Mutating a nanobody against a barstar domain protein from Ancylobacter

The target is a barstar (barnase inhibitor) domain-containing protein from Ancylobacter, possibly one domain of it: MGAVCGIEKQRTASMTALIPDWTEVAAFFEPDGRLRDLYVLDAGPDGWQAVIDGLRALDPPAVFEIDGEPGLMPDRIEDVFAVWKRASPSLRWHAGNVVINLHFFRSDDIEFDIDPSDVCEPEDWQALGRFMLWLAGRAQRPVILTPENKPDDILLFCRGAGAAIEVNLTTED

The starting nanobody, numbered sequentially like the target, is: QVQLVESGGALVQPGGSLRLSCAASGFKYRPKAMRWYRQAPGKEREWVAGMDKNPDYTSYEDSVKGRFTISRDDARNTVYLQMNSLKPEDTAVYYCNVYGGRSYWGQGTQVTVSS

Every structure and every change in binding described here comes from computation, not measurement.

In round 1, what happens to predicted binding with K28→F + K32→R is that it drops sharply. Both CDR1 lysines originally pair with target acids, K28 with D115 and K32 with D113 and E148. The variant cannot be placed reliably on the target, and the two mutations cannot be judged separately.

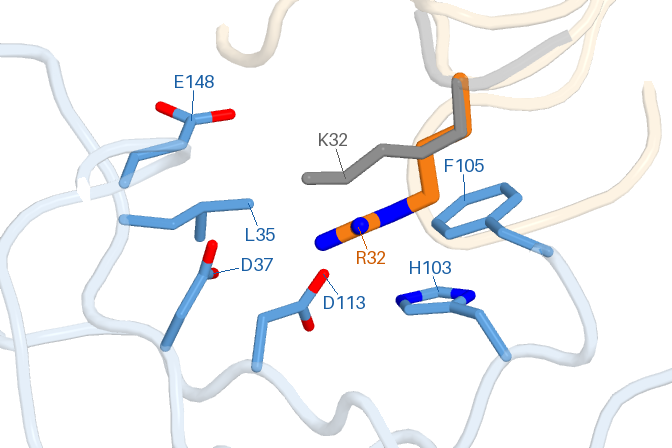
K32→R overlaid on the earlier pose near target D113 and E148, with the old side chain gray, the new one orange and target residues blue. Here and below, any dashes link polar atoms that lie close in one sampled model; the discussion ignores those that don't recur across predictions.

In round 2, the predicted change in binding for D52→Y is a large decrease. Either side chain at this CDR2 position rests against target W84, but with tyrosine, binder R35 and S59 lose their packing on target R86 and K85. The bulky ring may disturb the surrounding fit.

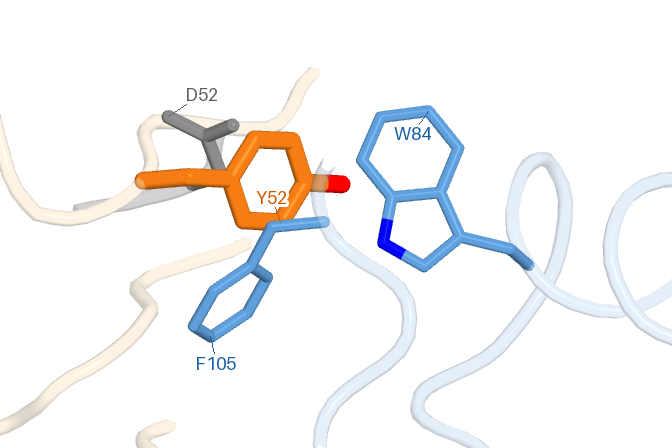
D52→Y with target W84 and F105.

If G101→S is introduced into CDR3 in round 3, binding is expected to improve. The serine only grazes target N101, so the effect is probably indirect. The pose shifts, and although binder R35 loses backbone hydrogen bonds, binder K32 gains salt bridges to target D37 and E111. This becomes the best design so far.

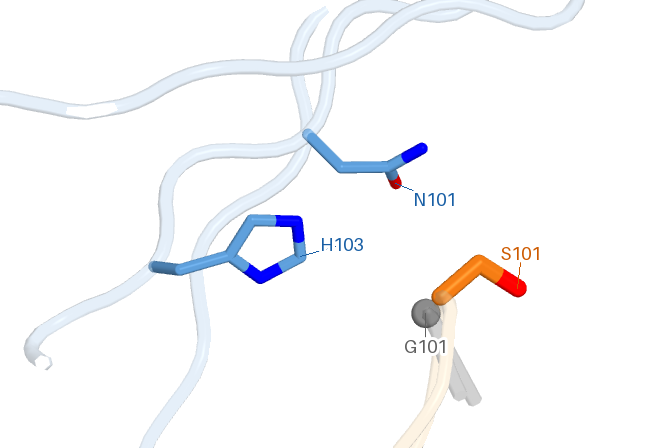
G101→S with target N101 and H103.

With S101→D in round 4, predicted binding goes down steeply. Aspartate also hardly reaches target N101. Binder R35 recovers its backbone hydrogen bonds while K32 loses its new salt bridges, which suggests that K32's seat among the target's acids matters more.

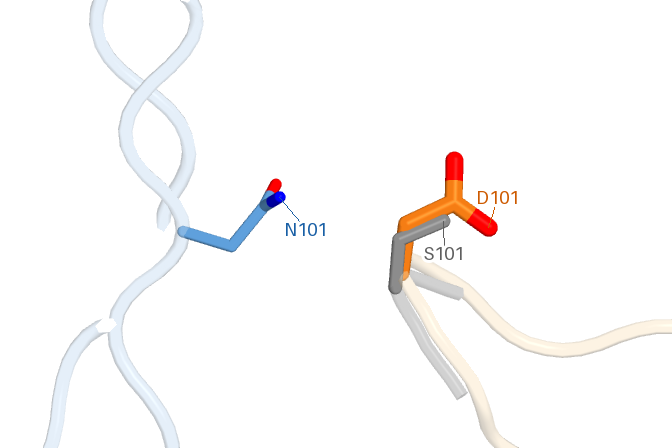
S101→D with target N101.

For Y29→D + S101→D in round 5, the computed result is a large decrease in binding. Y29, in CDR1, lies across target G33, R34 and L35 and hydrogen-bonds to D115. Aspartate would remove the ring and bring like charges together, but no dependable pose emerges, and S101→D is already costly alone.

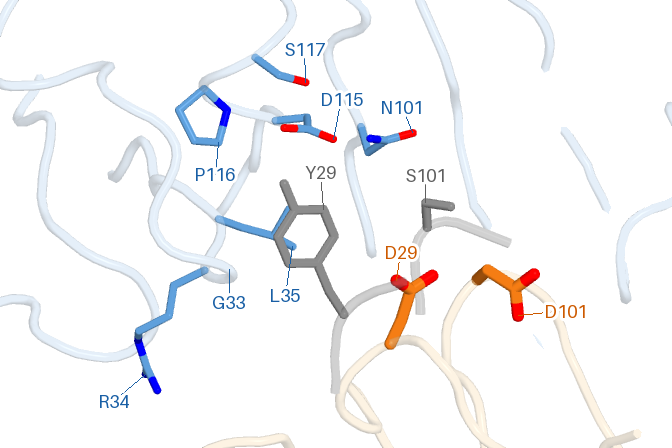
Y29→D + S101→D with target G33, R34, L35, N101 and D115.

If the binder takes K28→T in round 6, binding is predicted to weaken greatly. Lysine makes a salt bridge to target D115 and a hydrogen bond to S117, whereas the short, neutral threonine keeps no lasting contact. Binder K32 and R102 also lose salt bridges, so the cost may not be purely local. The best design so far keeps its lysine.

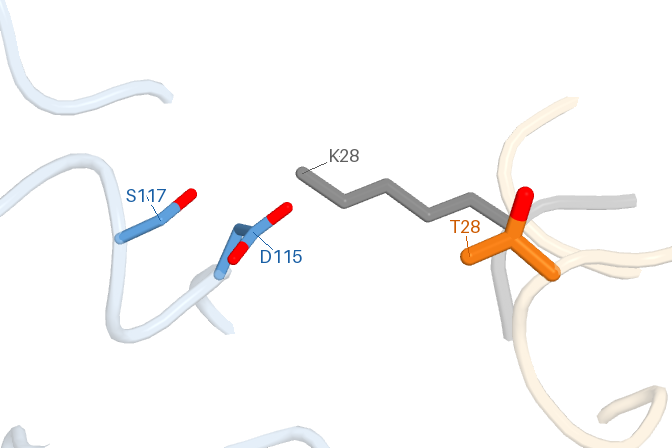
K28→T with target D115 and S117.

What Y29→F does to predicted binding in round 7 is lower it sharply. Only a hydroxyl is removed, yet the ring loses its hold on target G33 through L35, and binder R30 ends up near the like-charged target R34. The hydrogen bond to target D115 probably keeps the ring seated.

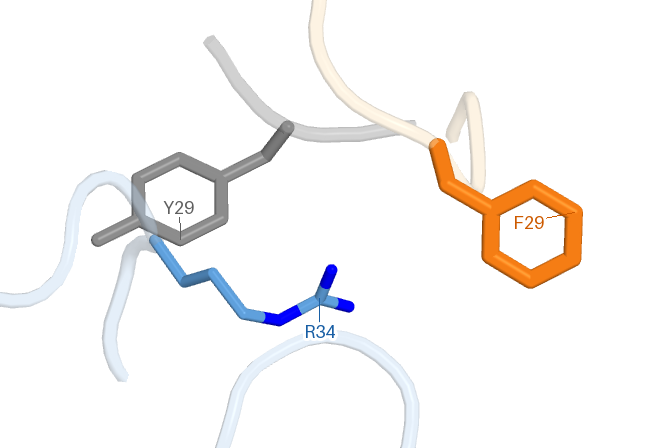
Y29→F near target R34, with the old binder overlaid on the new pose.

In round 8, the modelled effect of Y29→L is a large loss of binding. Leucine offers neither tyrosine's flat face nor its hydrogen bond to target D115, and the model finds no convincing pose. Hydrophobic bulk alone seems insufficient here.

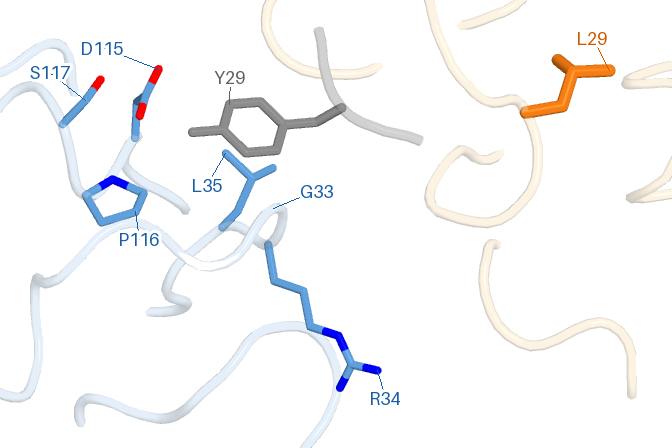
Y29→L overlaid on the earlier pose near target G33, R34, L35 and D115.

If K28→L + S103→Y is introduced in round 9, binding is expected to strengthen. L28 gives up the lysine's contacts, while in CDR3 Y103 replaces serine's hydrogen bond to target S88 with broad packing on D67, G68 and S88. In the shifted pose, binder F27 reaches target G33 and binder R35 regains its backbone hydrogen bonds. The pair cannot be disentangled here, but it shows that a design can do without K28. Both mutations join the best design so far.

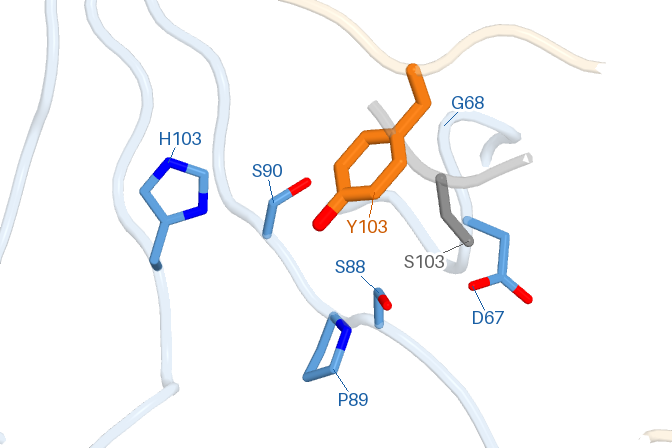
S103→Y with target D67, G68 and S88.

With R35→F + Y103→E in round 10, predicted binding falls a long way, and no reliable pose remains. Phenylalanine cannot supply the hydrogen bonds that R35, in CDR1, makes to target S88 and the backbone of W84 and A87. Glutamate would replace a packed ring with a negative charge beside target D67. Either could be responsible.

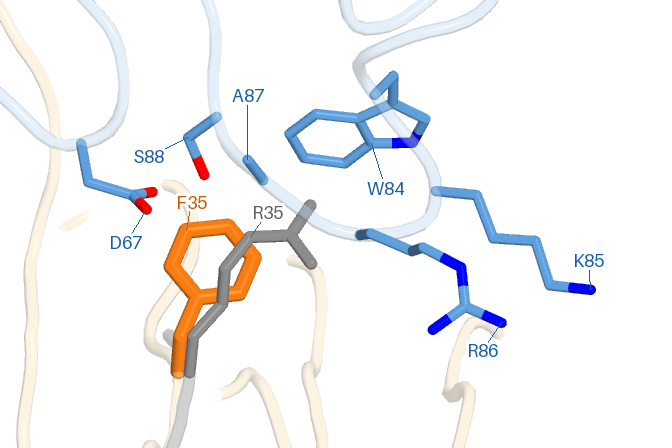
R35→F overlaid on the earlier pose near target W84, A87 and S88.

In round 11, the predicted change for Y99→K is a large decrease in binding. This CDR3 tyrosine hydrogen-bonds to target N101 and D113 and packs on H103. Lysine forms a salt bridge with D113 but leaves N101, and as the pose shifts, binder F27 and Y29 come off target G33. Complementary charge apparently does not replace the ring's fit.

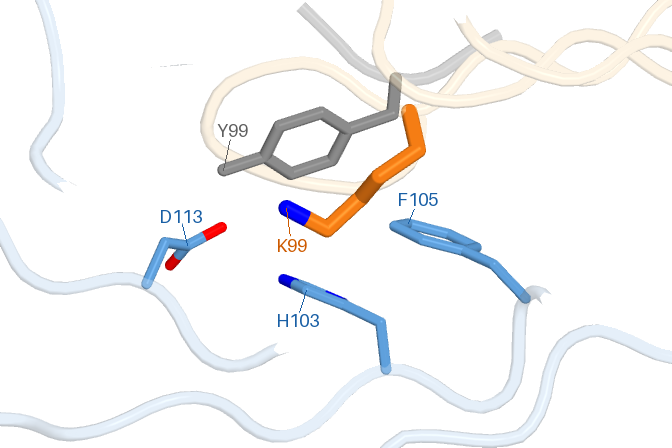
Y99→K near target H103, F105 and D113, with the old binder overlaid on the new pose.

If Y29→H + K53→R enters the binder in round 12, binding is expected to weaken markedly. Histidine, another polar ring, keeps tyrosine's contacts and adds hydrogen bonds to the target backbone. In CDR2, R53 keeps lysine's salt bridge to target E111 and adds D109, but approaches the positive target R106. That repulsion may contribute, as may binder R35's lost backbone hydrogen bonds, but neither mutation is tested alone.

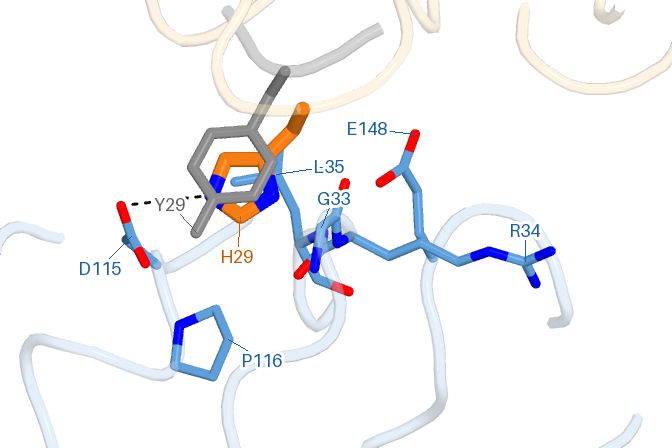
Y29→H with target G33, R34, L35 and D115.

What happens with Y99→R in round 13 is that computed binding declines steeply. Arginine touches target H103 and F105 but abandons N101 and D113, and the shifted pose costs binder R35 its backbone hydrogen bonds. Like lysine, this long, flexible cation seems unable to hold the position as tyrosine does.

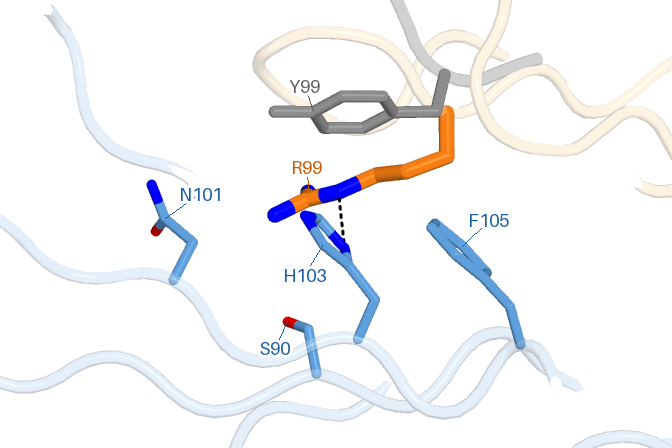
Y99→R near target N101, H103 and F105, with the old binder overlaid on the new pose.

For Y57→N in round 14, the prediction is an increase in binding. The CDR2 tyrosine leans on target R106, whereas asparagine packs on W84. Binder D52 and K53 gain packing on target F105, and framework W47 on target K85, suggesting that the smaller side chain lets this face settle closer. N57 is carried into the best design so far.

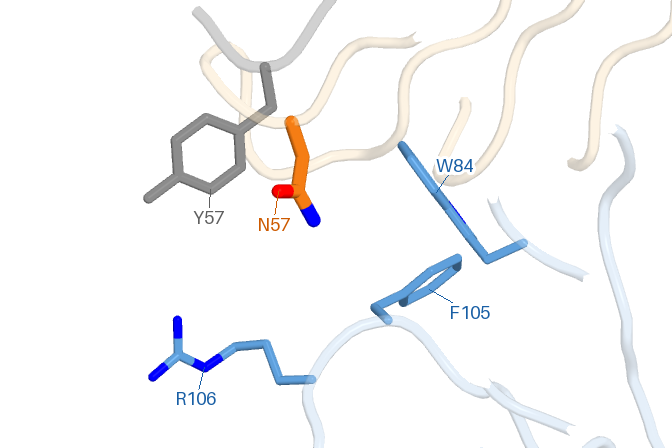
Y57→N with target W84, F105 and R106.

If Y103→A is made in round 15, binding is predicted to become much weaker. Alanine no longer reaches target D67, G68 or S88, and binder R35 and Y37 lose packing on the same patch. This single mutation indicates that the ring matters, although it says nothing about L28.

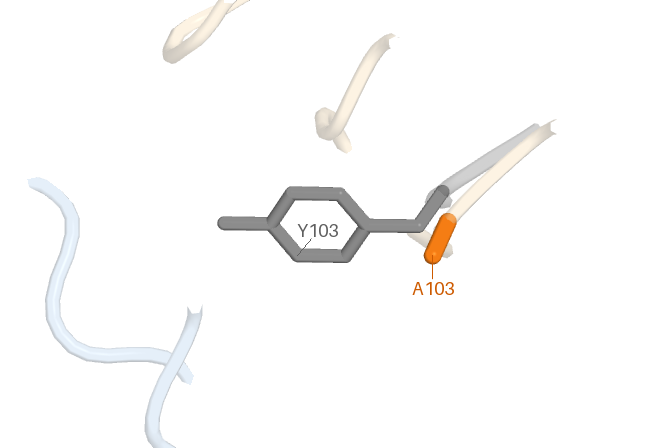
Y103→A, with the old binder overlaid on the new pose and no target residue close enough to draw.

With K32→L in round 16, modelled binding goes down sharply. The lysine packs on target F105 and forms salt bridges with D37, E111 and D113. Leucine would leave those acids without their positive partner, a likely reason that no credible pose is found.

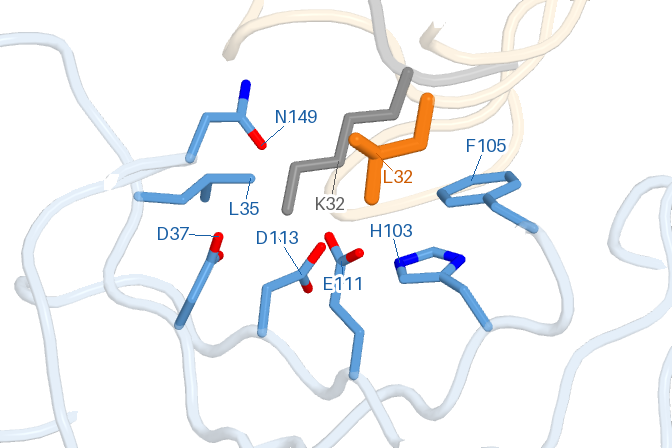
K32→L overlaid on the earlier pose near target D37, F105, E111 and D113.

In round 17, the predicted effect of D52→Y, now alongside N57, is a large decrease in binding. Aspartate here hydrogen-bonds to target W84 and packs on it and F105. Tyrosine leaves W84 for R106 and E111, and the pose shifts, separating binder Y29 from target D115. As in round 2, the ring seems to cost contacts elsewhere.

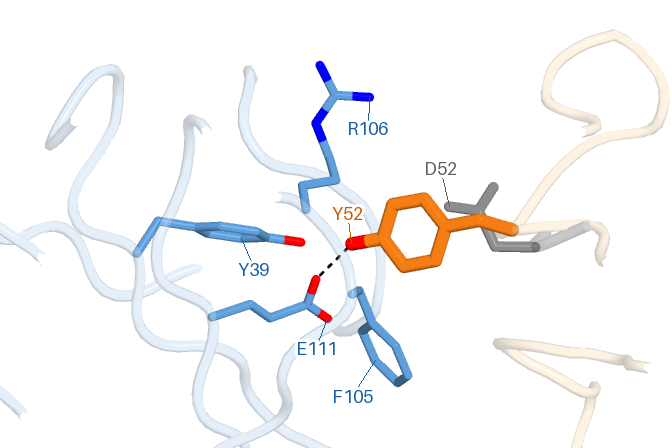
D52→Y near target F105, R106 and E111, with the old binder overlaid on the new pose.

The best design overall is that of round 14, carrying K28→L + Y57→N + G101→S + S103→Y. Its interface is modelled with confidence, and it is predicted to bind far better than the start.

Its sequence is: QVQLVESGGALVQPGGSLRLSCAASGFLYRPKAMRWYRQAPGKEREWVAGMDKNPDNTSYEDSVKGRFTISRDDARNTVYLQMNSLKPEDTAVYYCNVYGSRYYWGQGTQVTVSS

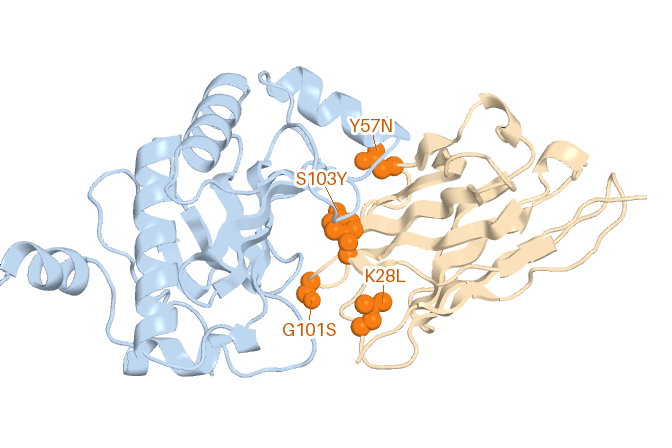
The final complex, with the target pale blue, the binder pale orange and side chains that differ from the start as orange spheres.

For this target, the predictions favor a lysine at binder position 32, set among target D37, E111 and D113, with binder K53 also reaching E111. They favor tyrosines that both pack and hydrogen-bond at binder position 29, against target G33 through L35 and D115, and at position 99, against target N101, H103 and D113. A further tyrosine at binder position 103 covers target D67, G68 and S88. Binder R35, Y37 and S59 supply hydrogen bonds to the target backbone from W84 to A87, though none is tested alone.

Compact polar side chains are preferred at binder positions 52 and 57, beside target W84, and serine does better than glycine or aspartate at 101. The predictions argue against tyrosine at 52, nonpolar replacements at 29 and 32, long cations at 99 and alanine at 103. Position 28 remains unsettled, since threonine fares badly and leucine is seen only together with Y103. Throughout, a new contact appears worthwhile only if the rest of the interface stays well seated.